The surface this binder covers is a mostly helical face of the target, a Nitrosopumilus output domain-containing protein. Its centre is greasy: Ala23, Leu24 and Val27 on one helix, with Leu13 and Tyr15 close by. Around them sit charges: Glu12, Asp17 and Glu93 are acidic, Arg19 and Lys22 basic.

The binder is a nanobody, a single antibody domain that reaches its target mainly through three loops, CDR1 to CDR3. Both chains are numbered sequentially, not by an antibody scheme. Every structure and every effect on binding described here is computed, not measured, so read each verdict as a prediction.

Target sequence: MRDLLKQYQCGELGYGDDRIKKALVTVTIEKILLDMGKTVYDKVIEKLNKNYNCYLTDCYENPEYLSKLLNELFGNASRSITKSIAEHLTEFETKESISRFVKVINH

Starting nanobody: QVQLVESGGGLVQAGDSLRLSCAASGRTLNILAMGWFRQAPGKERERVASILLYLGDPDYADSVKGRFTISRDNAKRTLYLQMNTLKPEDTAVYYCAAFTIYRELYWGQGTQVTVSS

Structure prediction before any mutation:
């Protein structure tokens, strides 16, 4: 029910709810990586491009790319990163509304 | 809390150009999308152009496509609307709007654009 009300509110800018969720997931990933350091952020961006020919914005639709890449870069520590992303997202969206993304990155 | 201040409005003749600016302050890192709206006397407020900041995906009302361009600076704190080939029907108060990660919508106080024949 809250997701439907939020969806109606965002329609004034001409964007559907899924586009807003994509933007929200993107900004959350970016913020967490930048909090870890610009070098970490740049390395993740480079690896996304090199390994998958994609950008940070593509992680919403392809969460497995992010989880695999973080595991390659950080090993066991990657799970704390993906849990932090999921926790920050619940400040802004219900787990139901972003459940596929959260499930995949924490798999 | 986000504050928005528009500037750049004025009186121009048909065919002229104007550039509107919207300065954002406060918790601007929370902004996901911004847009320009306008309201002419006796009409409903209408969306003119919008941009989803992290996707860089501008969207325009049909009435302004090809004439208006929405953009932002690299710091993402100022939104612009370049208005070319202005028509009398573009006369309105133009409002800047910002949509946040908490799905809140903030408005500026508006700037008047008047296009005479």
């Amino acid at each position: 029910m809250r997701d439907l009300l939020k969806q109606y509110q965002c329609g004034e800018l001409g964007y559907g709810d899924d586009r807003i969720k994509k933007a929200l997931v993107t900004v959350t990933i970016e913020k967490i990586l930048l909090d870890m350091g610009k070098t970490v952020y740049d390395k993740v961006i480079e690896k996304l491009n090199k390994n998958y020919n994609c950008y940070l914005t593509d992680c919403y639709e392809n969460p497995e790319y992010l989880s695999k890449l973080l595991n390659e870069l950080f090993g066991n520590a990657s799970r704390s990163i993906t849990k932090s992303i999921a926790e920050h997202l619940t400040e802004f969206e219900t787990k139901e509304s972003i459940s596929r993304f959260v499930k995949v990155i924490n798999h | 809390q986000v504050q928005l201040v528009e500037s750049g409005g004025g009186l121009v003749q048909a065919g002229d150009s104007l550039r509107l600016s919207c300065a954002a302050s406060g918790r601007t890192l929370n902004i996901l999308a911004m847009g320009w709206f306008r309201q002419a006397p006796g009409k409903e407020r209408e969306r003119v152009a919008s941009i989803l900041l992290y996707l860089g995906d501008p969207d325009y009302a049909d009435s302004v496509k090809g004439r208006f361009t929405i953009s932002r600076d690299n710091a993402k704190r100022t939104l612009y609307l370049q208005m070319n080939t202005l028509k009398p029907e573009d006369t309105a108060v133009y409002y800047c709007a910002a949509f946040t990660i908490y799905r809140e919508l903030y408005w500026g106080q508006g700037t008047q654009v008047t296009v005479s024949s």

In the starting model, binder Leu32 (CDR1) and Leu55 (CDR2) cover the greasy patch, Asp57 (CDR2) pairs with target Arg19, and Arg103 (CDR3) pairs with target Asp17 and Glu93. This design is the first incumbent; each mutant is judged against the incumbent of its moment.

Does Leu32→Met + Leu52→His favour or disfavour binding to the target?

Prediction: it disfavours binding, by a wide margin, and the incumbent stays. Binder Leu32 packs against target Ala23, Leu24 and Val27. Leu52, in CDR2, lies on target Tyr15 and Arg19 and hydrogen-bonds to Tyr15 through its backbone. The mutant has no reliable modelled placement, so its new contacts are unknown. Polar histidine may suit position 52 poorly, but the two mutations are not separated.

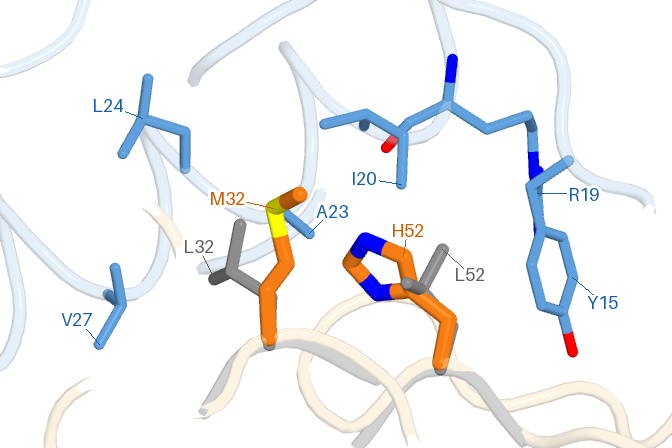
Leu52→His and Leu32→Met, laid onto the earlier design's pose near target Tyr15, Arg19, Ala23, Leu24 and Val27, with the old side chain gray, the new one orange and the target blue. Here and below, any dashes link polar atoms that lie close in one sampled model; the text goes by what most predictions agree on, which may be fewer bonds.

Ser50→Tyr + Leu52→Asp + Tyr54→Thr + Asp57→Glu or the incumbent: which binds the target more tightly?

Prediction: the incumbent does, by far, and it is kept. All four positions are in CDR2. Binder Ser50 hydrogen-bonds to the backbone of target Leu13, Leu52 covers Tyr15 and Arg19, Tyr54 touches Val27, and Asp57 forms a salt bridge with Arg19. The model cannot place the mutant with confidence. Bulk at 50 and charge at 52 are both plausible culprits, and neither is isolated.

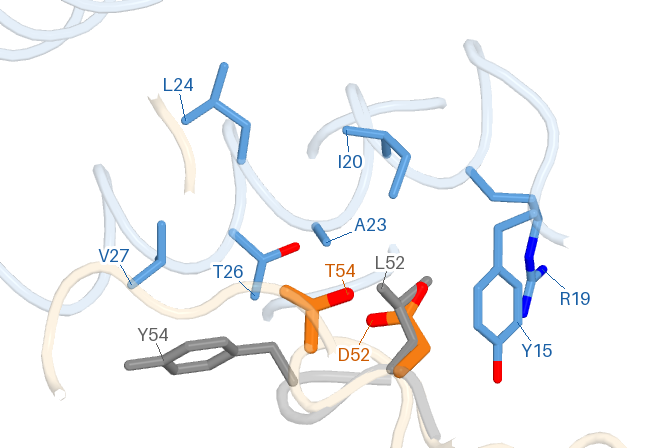
Tyr54→Thr and Leu52→Asp, laid onto the earlier design's pose near target Tyr15, Arg19, Ala23, Thr26 and Val27.

Stronger binder, weaker binder or no change: where does Leu32→Ala + Ile51→Val + Leu55→Gly + Asp57→Arg belong?

Prediction: weaker binder, and much weaker; the incumbent stands. Binder Leu32 and Leu55 both rest on target Ala23, with Leu55 also reaching Lys22 and Thr57. Ile51 offers a backbone hydrogen bond to Tyr15, and Asp57 pairs with Arg19. No dependable pose emerges for the mutant. One likely contributor is Arg57, which would set positive charge against positive target Arg19.

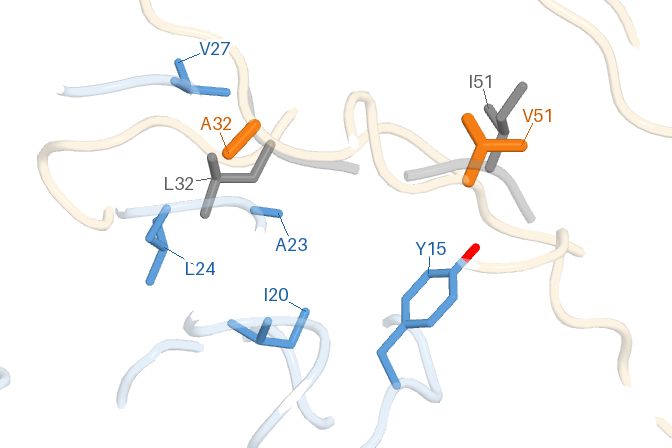
Leu32→Ala and Ile51→Val near target Tyr15, Ile20, Ala23, Leu24 and Val27.

What verdict would you give Leu52→Gln + Arg103→Ser for binding the target?

Prediction: strongly unfavourable; binding goes down, and the incumbent holds. Binder Leu52 gives up a greasy side chain beside target Tyr15 and Arg19 for a polar one. In CDR3, Arg103 gives up the charge that pairs with target Asp17 and Glu93. The mutant's binding position stays unresolved. Serine cannot form those salt bridges, which probably matters, though the glutamine may share the blame.

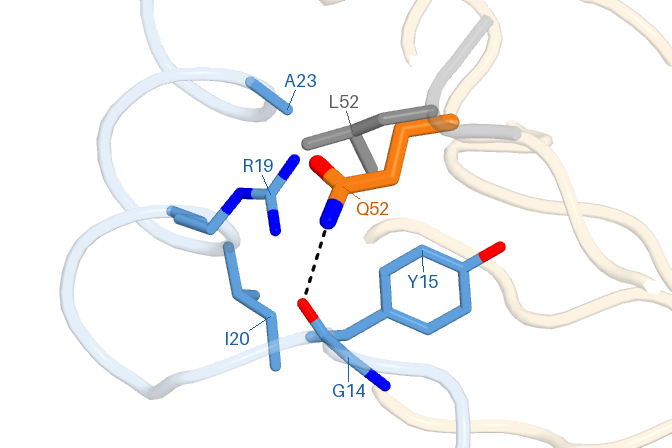
Leu52→Gln near target Gly14, Tyr15, Arg19, Ile20 and Ala23.

If Ile51→Trp + Leu52→Met + Leu55→Gln + Asp59→Lys were built, would it beat the incumbent?

Prediction: probably not; it would fall far short, so nothing is carried forward. These are four neighbours in CDR2. Binder Ile51 and Leu52 both bond to target Tyr15 through their backbones, Asp59 packs against the same tyrosine, and Leu55 covers Lys22, Ala23 and Thr57. The mutant finds no trustworthy placement. Tryptophan at 51 is a large addition that may not fit, but four simultaneous changes leave the cause open.

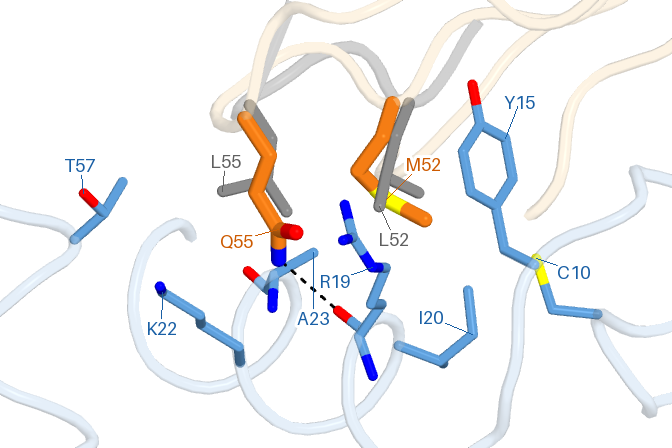
Leu52→Met and Leu55→Gln near target Tyr15, Arg19, Lys22, Ala23 and Thr57.

Does Asp59→Trp + Arg103→Tyr favour or disfavour binding?

Prediction: it disfavours binding, clearly though less drastically than the mutants so far, and the incumbent remains. This one does have a modelled interface. Binder Trp59 still packs on target Tyr15. Tyr103 loses the salt bridges to Asp17 and Glu93 and leans instead on Lys6, Cys10, Ile20 and Phe92, while binder Ile101 and Tyr102 lose their contact with Phe92. The new aromatic contacts apparently don't repay the lost charge pairing.

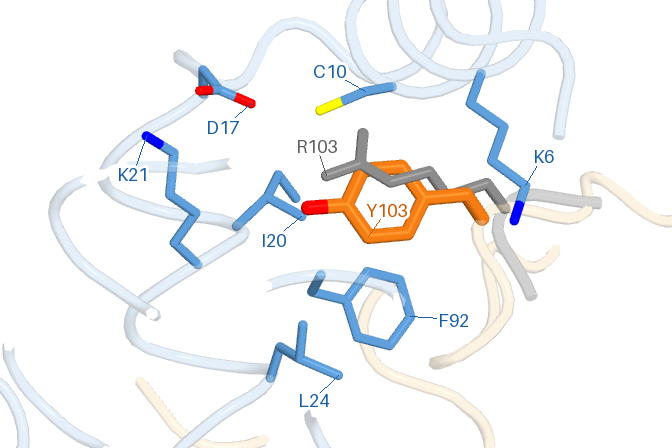
Arg103→Tyr near target Lys6, Cys10, Asp17, Ile20 and Phe92.

Compare Ala33→Tyr + Leu55→Asp with the incumbent: which binds the target more tightly?

Prediction: the incumbent, by a large margin, and it stays in place. Binder Ala33, in CDR1, only grazes target Leu13, whereas Leu55 is well packed on Lys22, Ala23 and Thr57. The mutant's pose cannot be trusted. Aspartate could in principle attract Lys22, but it is a poor partner for greasy Ala23; the much larger Tyr33 may be equally to blame.

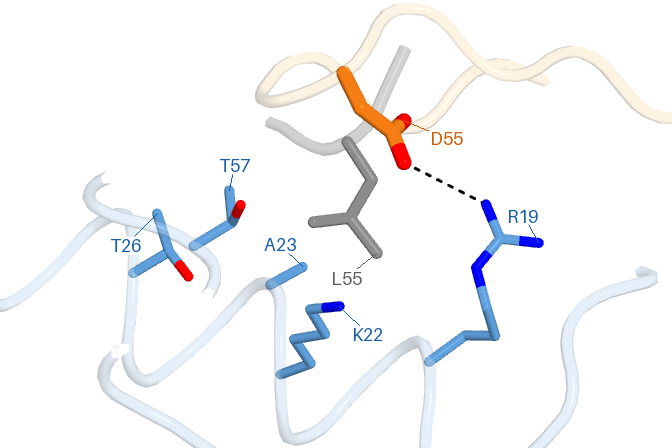
Leu55→Asp near target Arg19, Lys22, Ala23, Thr26 and Thr57.

Sort Asp57→Glu + Leu105→Lys: stronger binder, weaker binder or no change?

Prediction: stronger binder, and this mutant becomes the incumbent. Binder Glu57 keeps both of Asp57's contacts, the backbone hydrogen bond to target Tyr15 and the salt bridge with Arg19. At the end of CDR3, Leu105 barely reached target Glu12; Lys105 forms a salt bridge with it and packs on Tyr8. That new charge pair is the likeliest source of the gain, though the mutations were not tested apart.

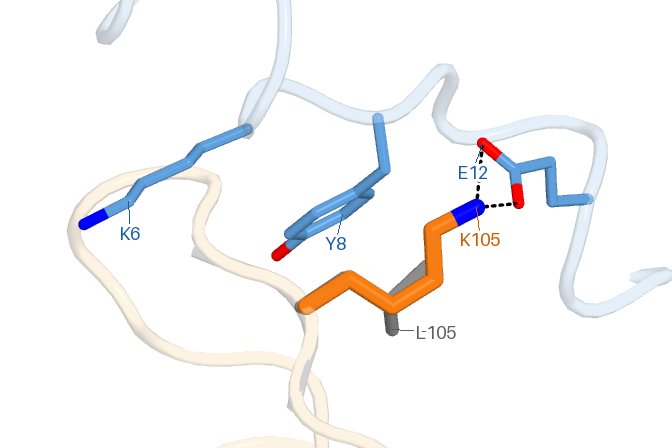
Leu105→Lys near target Lys6, Tyr8 and Glu12, with the old binder laid onto the new pose.

What verdict would you give Leu52→Ile + Tyr54→Gly + Phe99→Leu + Lys105→Glu?

Prediction: very unfavourable; binding goes down, and the incumbent is unchanged. In it, binder Tyr54 packs on target Thr26, Val27 and Glu30 and hydrogen-bonds to Glu30, Phe99 (CDR3) touches Tyr8 and Leu13, and Leu52 now also reaches Ala23. The mutant settles into no convincing pose. Glu105 would place negative charge near negative target Glu12, a probable penalty, while Gly54 removes a whole side chain.

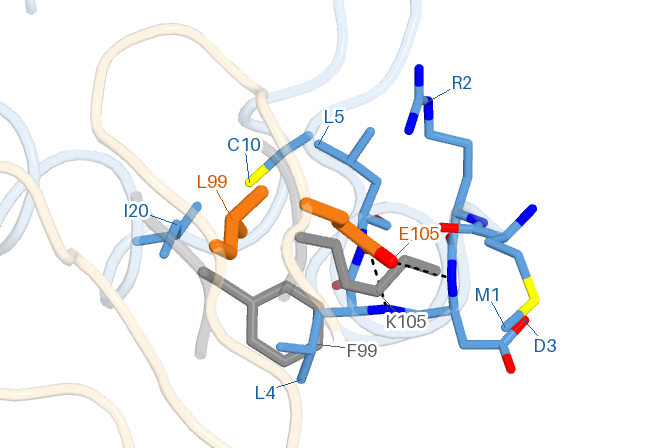
Lys105→Glu and Phe99→Leu near target Met1, Arg2, Asp3, Leu4, Leu5, Cys10 and Ile20.

Assuming Ser50→Asp + Tyr102→Phe were built, would it beat the incumbent?

Prediction: probably not; it would fall well short, and the incumbent carries on. Binder Ser50 hydrogen-bonds to the backbone of target Leu13 and packs on that residue; Tyr102, in CDR3, packs on Lys31 and His88. The modelled complex is too uncertain to show what replaces these contacts. Placing a charge beside greasy Leu13 is a plausible problem, but Phe102 cannot be cleared.

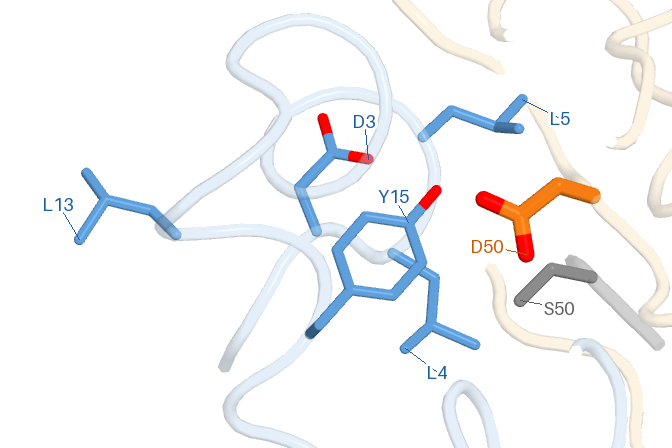
Ser50→Asp near target Asp3, Leu4, Leu5, Leu13 and Tyr15.

Does Leu52→Arg + Arg103→Asn favour or disfavour binding?

Prediction: it disfavours binding, heavily, so the incumbent is retained. Binder Leu52 lies on target Tyr15, Arg19 and Ala23. Arg103 in this incumbent packs on Tyr8 and Phe92 rather than forming salt bridges. Again no usable pose results. Arg52 would bring positive charge close to positive target Arg19, a likely source of repulsion, with Asn103's share unknown.

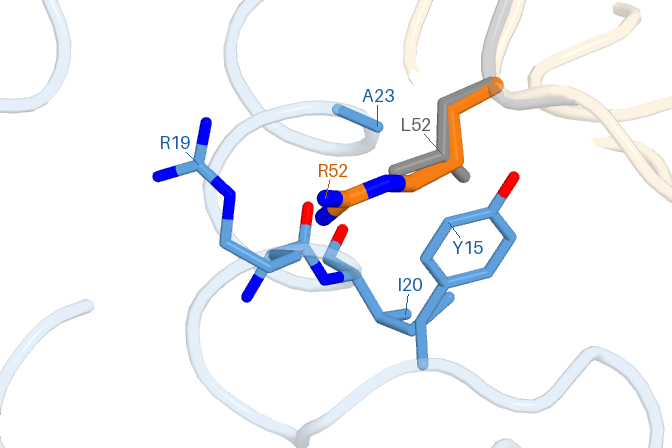
Leu52→Arg, laid onto the earlier design's pose near target Tyr15, Arg19, Ile20 and Ala23.

Tyr102→Leu + Glu104→Leu against the incumbent: which binds the target more tightly?

Prediction: the incumbent, by a clear but not extreme margin; it stays. Both positions are in CDR3. Binder Tyr102 packs on target Lys31 and His88, while Leu102 keeps no stable contact. Position 104 brushes target Tyr8 before and after. The loss at 102 is the more visible change, so it is the better suspect.

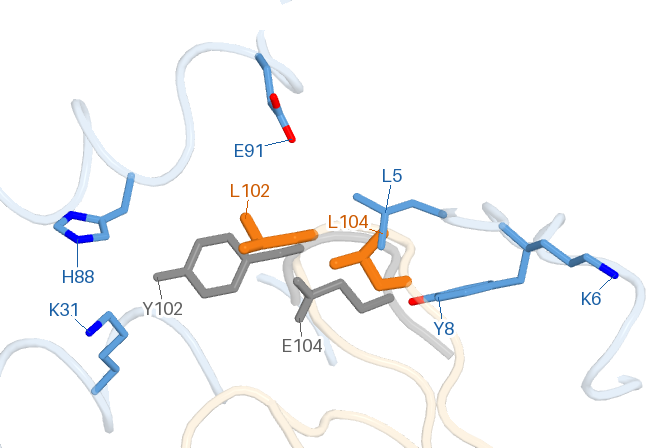
Tyr102→Leu and Glu104→Leu near target Leu5, Tyr8, Lys31, His88 and Glu91.

Stronger, weaker or no change: where does Leu29→Ser + Tyr54→Val + Asp59→Thr + Ile101→Val go?

Prediction: stronger binder, and it takes over as the incumbent. Binder Ser29 (CDR1) loses Leu29's contact with target Leu34. Val54 gives up the Glu30 hydrogen bond but packs on Ala23, Thr26 and Val27. Thr59 hydrogen-bonds to the backbone of Leu13 and still touches Tyr15. Val101 (CDR3) keeps Leu24 and swaps Val27 for Phe92, and Arg103 regains its salt bridge with Glu93. A small greasy side chain at 54 plausibly suits this patch, but credit belongs to the set.

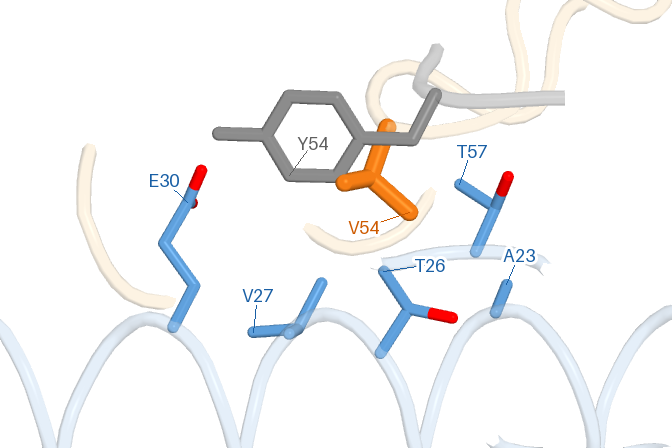
Tyr54→Val near target Ala23, Thr26, Val27, Glu30 and Thr57.

What verdict would you give Leu32→Val + Leu52→Arg?

Prediction: strongly unfavourable; binding goes down, and the incumbent stays. Binder Leu32 still covers target Ala23, Leu24 and Val27, and Leu52 still covers Tyr15, Arg19 and Ala23. The mutant yields no pose worth reading. Arg52 again faces like-charged target Arg19, the probable difficulty, although Val32 also trims a greasy contact.

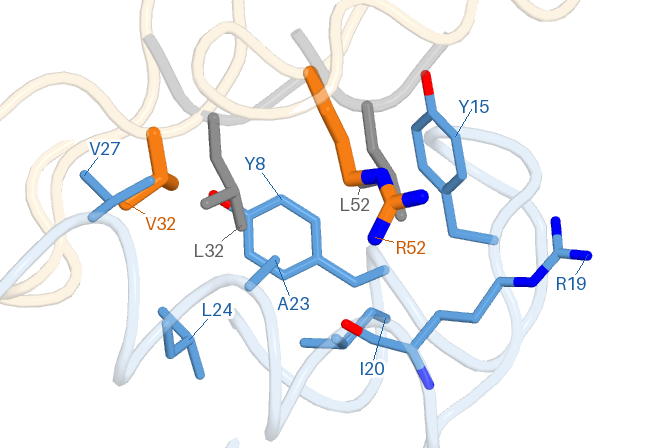
Leu52→Arg and Leu32→Val near target Tyr15, Arg19, Ala23, Leu24 and Val27.

If Leu52→Ile + Phe99→Leu were built, would it beat the incumbent?

Prediction: most likely, yes, and it becomes the new incumbent. Binder Ile52 keeps the backbone hydrogen bond to target Tyr15 and the packing on Tyr15 and Arg19, losing only Ala23. Leu99 stays on Leu13. Elsewhere, binder Tyr102 gains a hydrogen bond to Glu91, while Thr59 loses its bond to Leu13's backbone. Both swaps preserve greasy character, which may be why they are tolerated; the contacts don't fully explain the improvement.

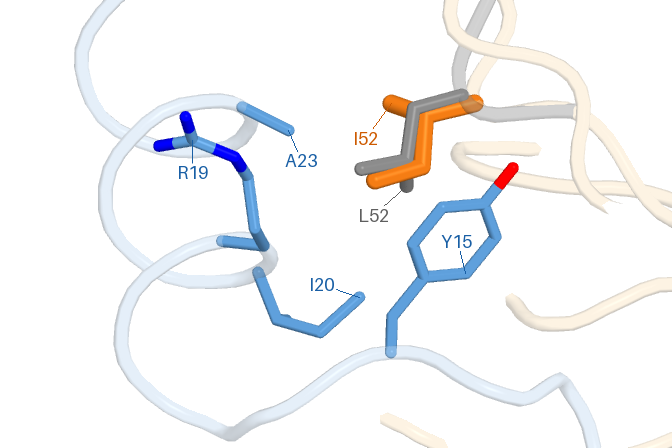
Leu52→Ile near target Tyr15, Arg19, Ile20 and Ala23.

Does Ala33→Val + Ser50→Leu + Glu57→Gln + Thr59→Arg favour or disfavour binding?

Prediction: it disfavours binding, by a large margin, and the incumbent remains. Binder Leu50 packs on target Leu13 and Tyr15 but loses Ser50's hydrogen bonds. Gln57 replaces the salt bridge to Arg19 with a hydrogen bond. Arg59 gains a bond to Gly14's backbone, and Val33 makes only marginal contact. Binder Arg103 also loses its salt bridge with Asp17. Weaker charge pairing is a reasonable explanation, though not a proven one.

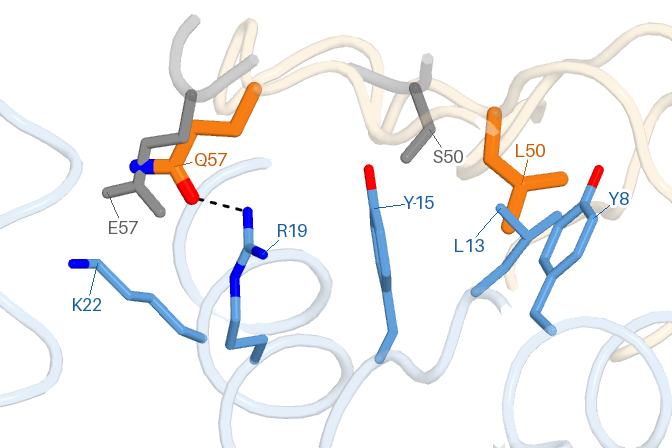
Ser50→Leu and Glu57→Gln near target Leu13, Tyr15, Arg19 and Lys22.

Compare Gly35→Met + Glu57→Val + Val101→Ile + Tyr102→Leu with the incumbent: which binds more tightly?

Prediction: the incumbent, by far, and it is kept. The whole binder shifts. Met35 (CDR1) gains target Leu13, and Ile101 gains a backbone hydrogen bond to Tyr8 and packs on Leu24, Val27 and Thr28. Against that, Val57 cannot pair with Arg19, Leu102 loses Glu91 and Phe92, and framework Phe37 leaves Glu12 and Leu13. Losing the charge at 57 probably hurts, but the shift blurs individual causes.

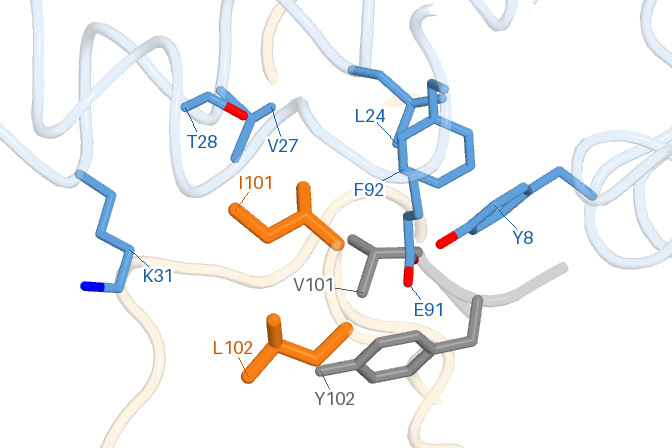
Val101→Ile and Tyr102→Leu near target Tyr8, Leu24, Val27, Thr28, Glu91 and Phe92.

The last incumbent, Leu52→Ile + Phe99→Leu on top of the two earlier gains, is therefore the overall best. It carries eight mutations and is predicted to bind far better than the starting design.

Final nanobody: QVQLVESGGGLVQAGDSLRLSCAASGRTSNILAMGWFRQAPGKERERVASIILVLGEPTYADSVKGRFTISRDNAKRTLYLQMNTLKPEDTAVYYCAALTVYREKYWGQGTQVTVSS

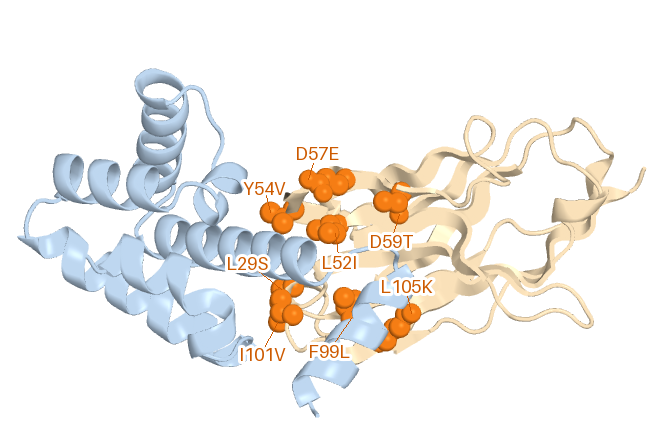
The whole final complex, target pale blue and binder pale orange, with the side chains that differ from the start as orange spheres.

What does this target want from a binder? The predictions favour greasy side chains over its central patch: leucine at 32 and 55, valine at 54, and leucine or isoleucine at 52. Polar or charged replacements at 52 and 55 appear only in mutants that fare far worse, always in company, and so does methionine at 52, so greasiness alone may not be enough. Position 99 accepts phenylalanine or leucine against target Leu13, and 101 suits valine beside Leu24 and Phe92.

Charge should complement the rim. An acid at 57 faces target Arg19, arginine at 103 faces Asp17 and Glu93, and lysine at 105 faces Glu12. Avoid reversing or removing these charges: every mutant that does so is predicted to be worse, though none tests the change alone. Keep small, polar serine at 50, where tyrosine, aspartate and leucine all sit in losing sets. Threonine works at 59, and tyrosine at 102 is worth keeping for its contacts with Glu91 and Phe92. These remain modelled preferences, waiting for an experiment.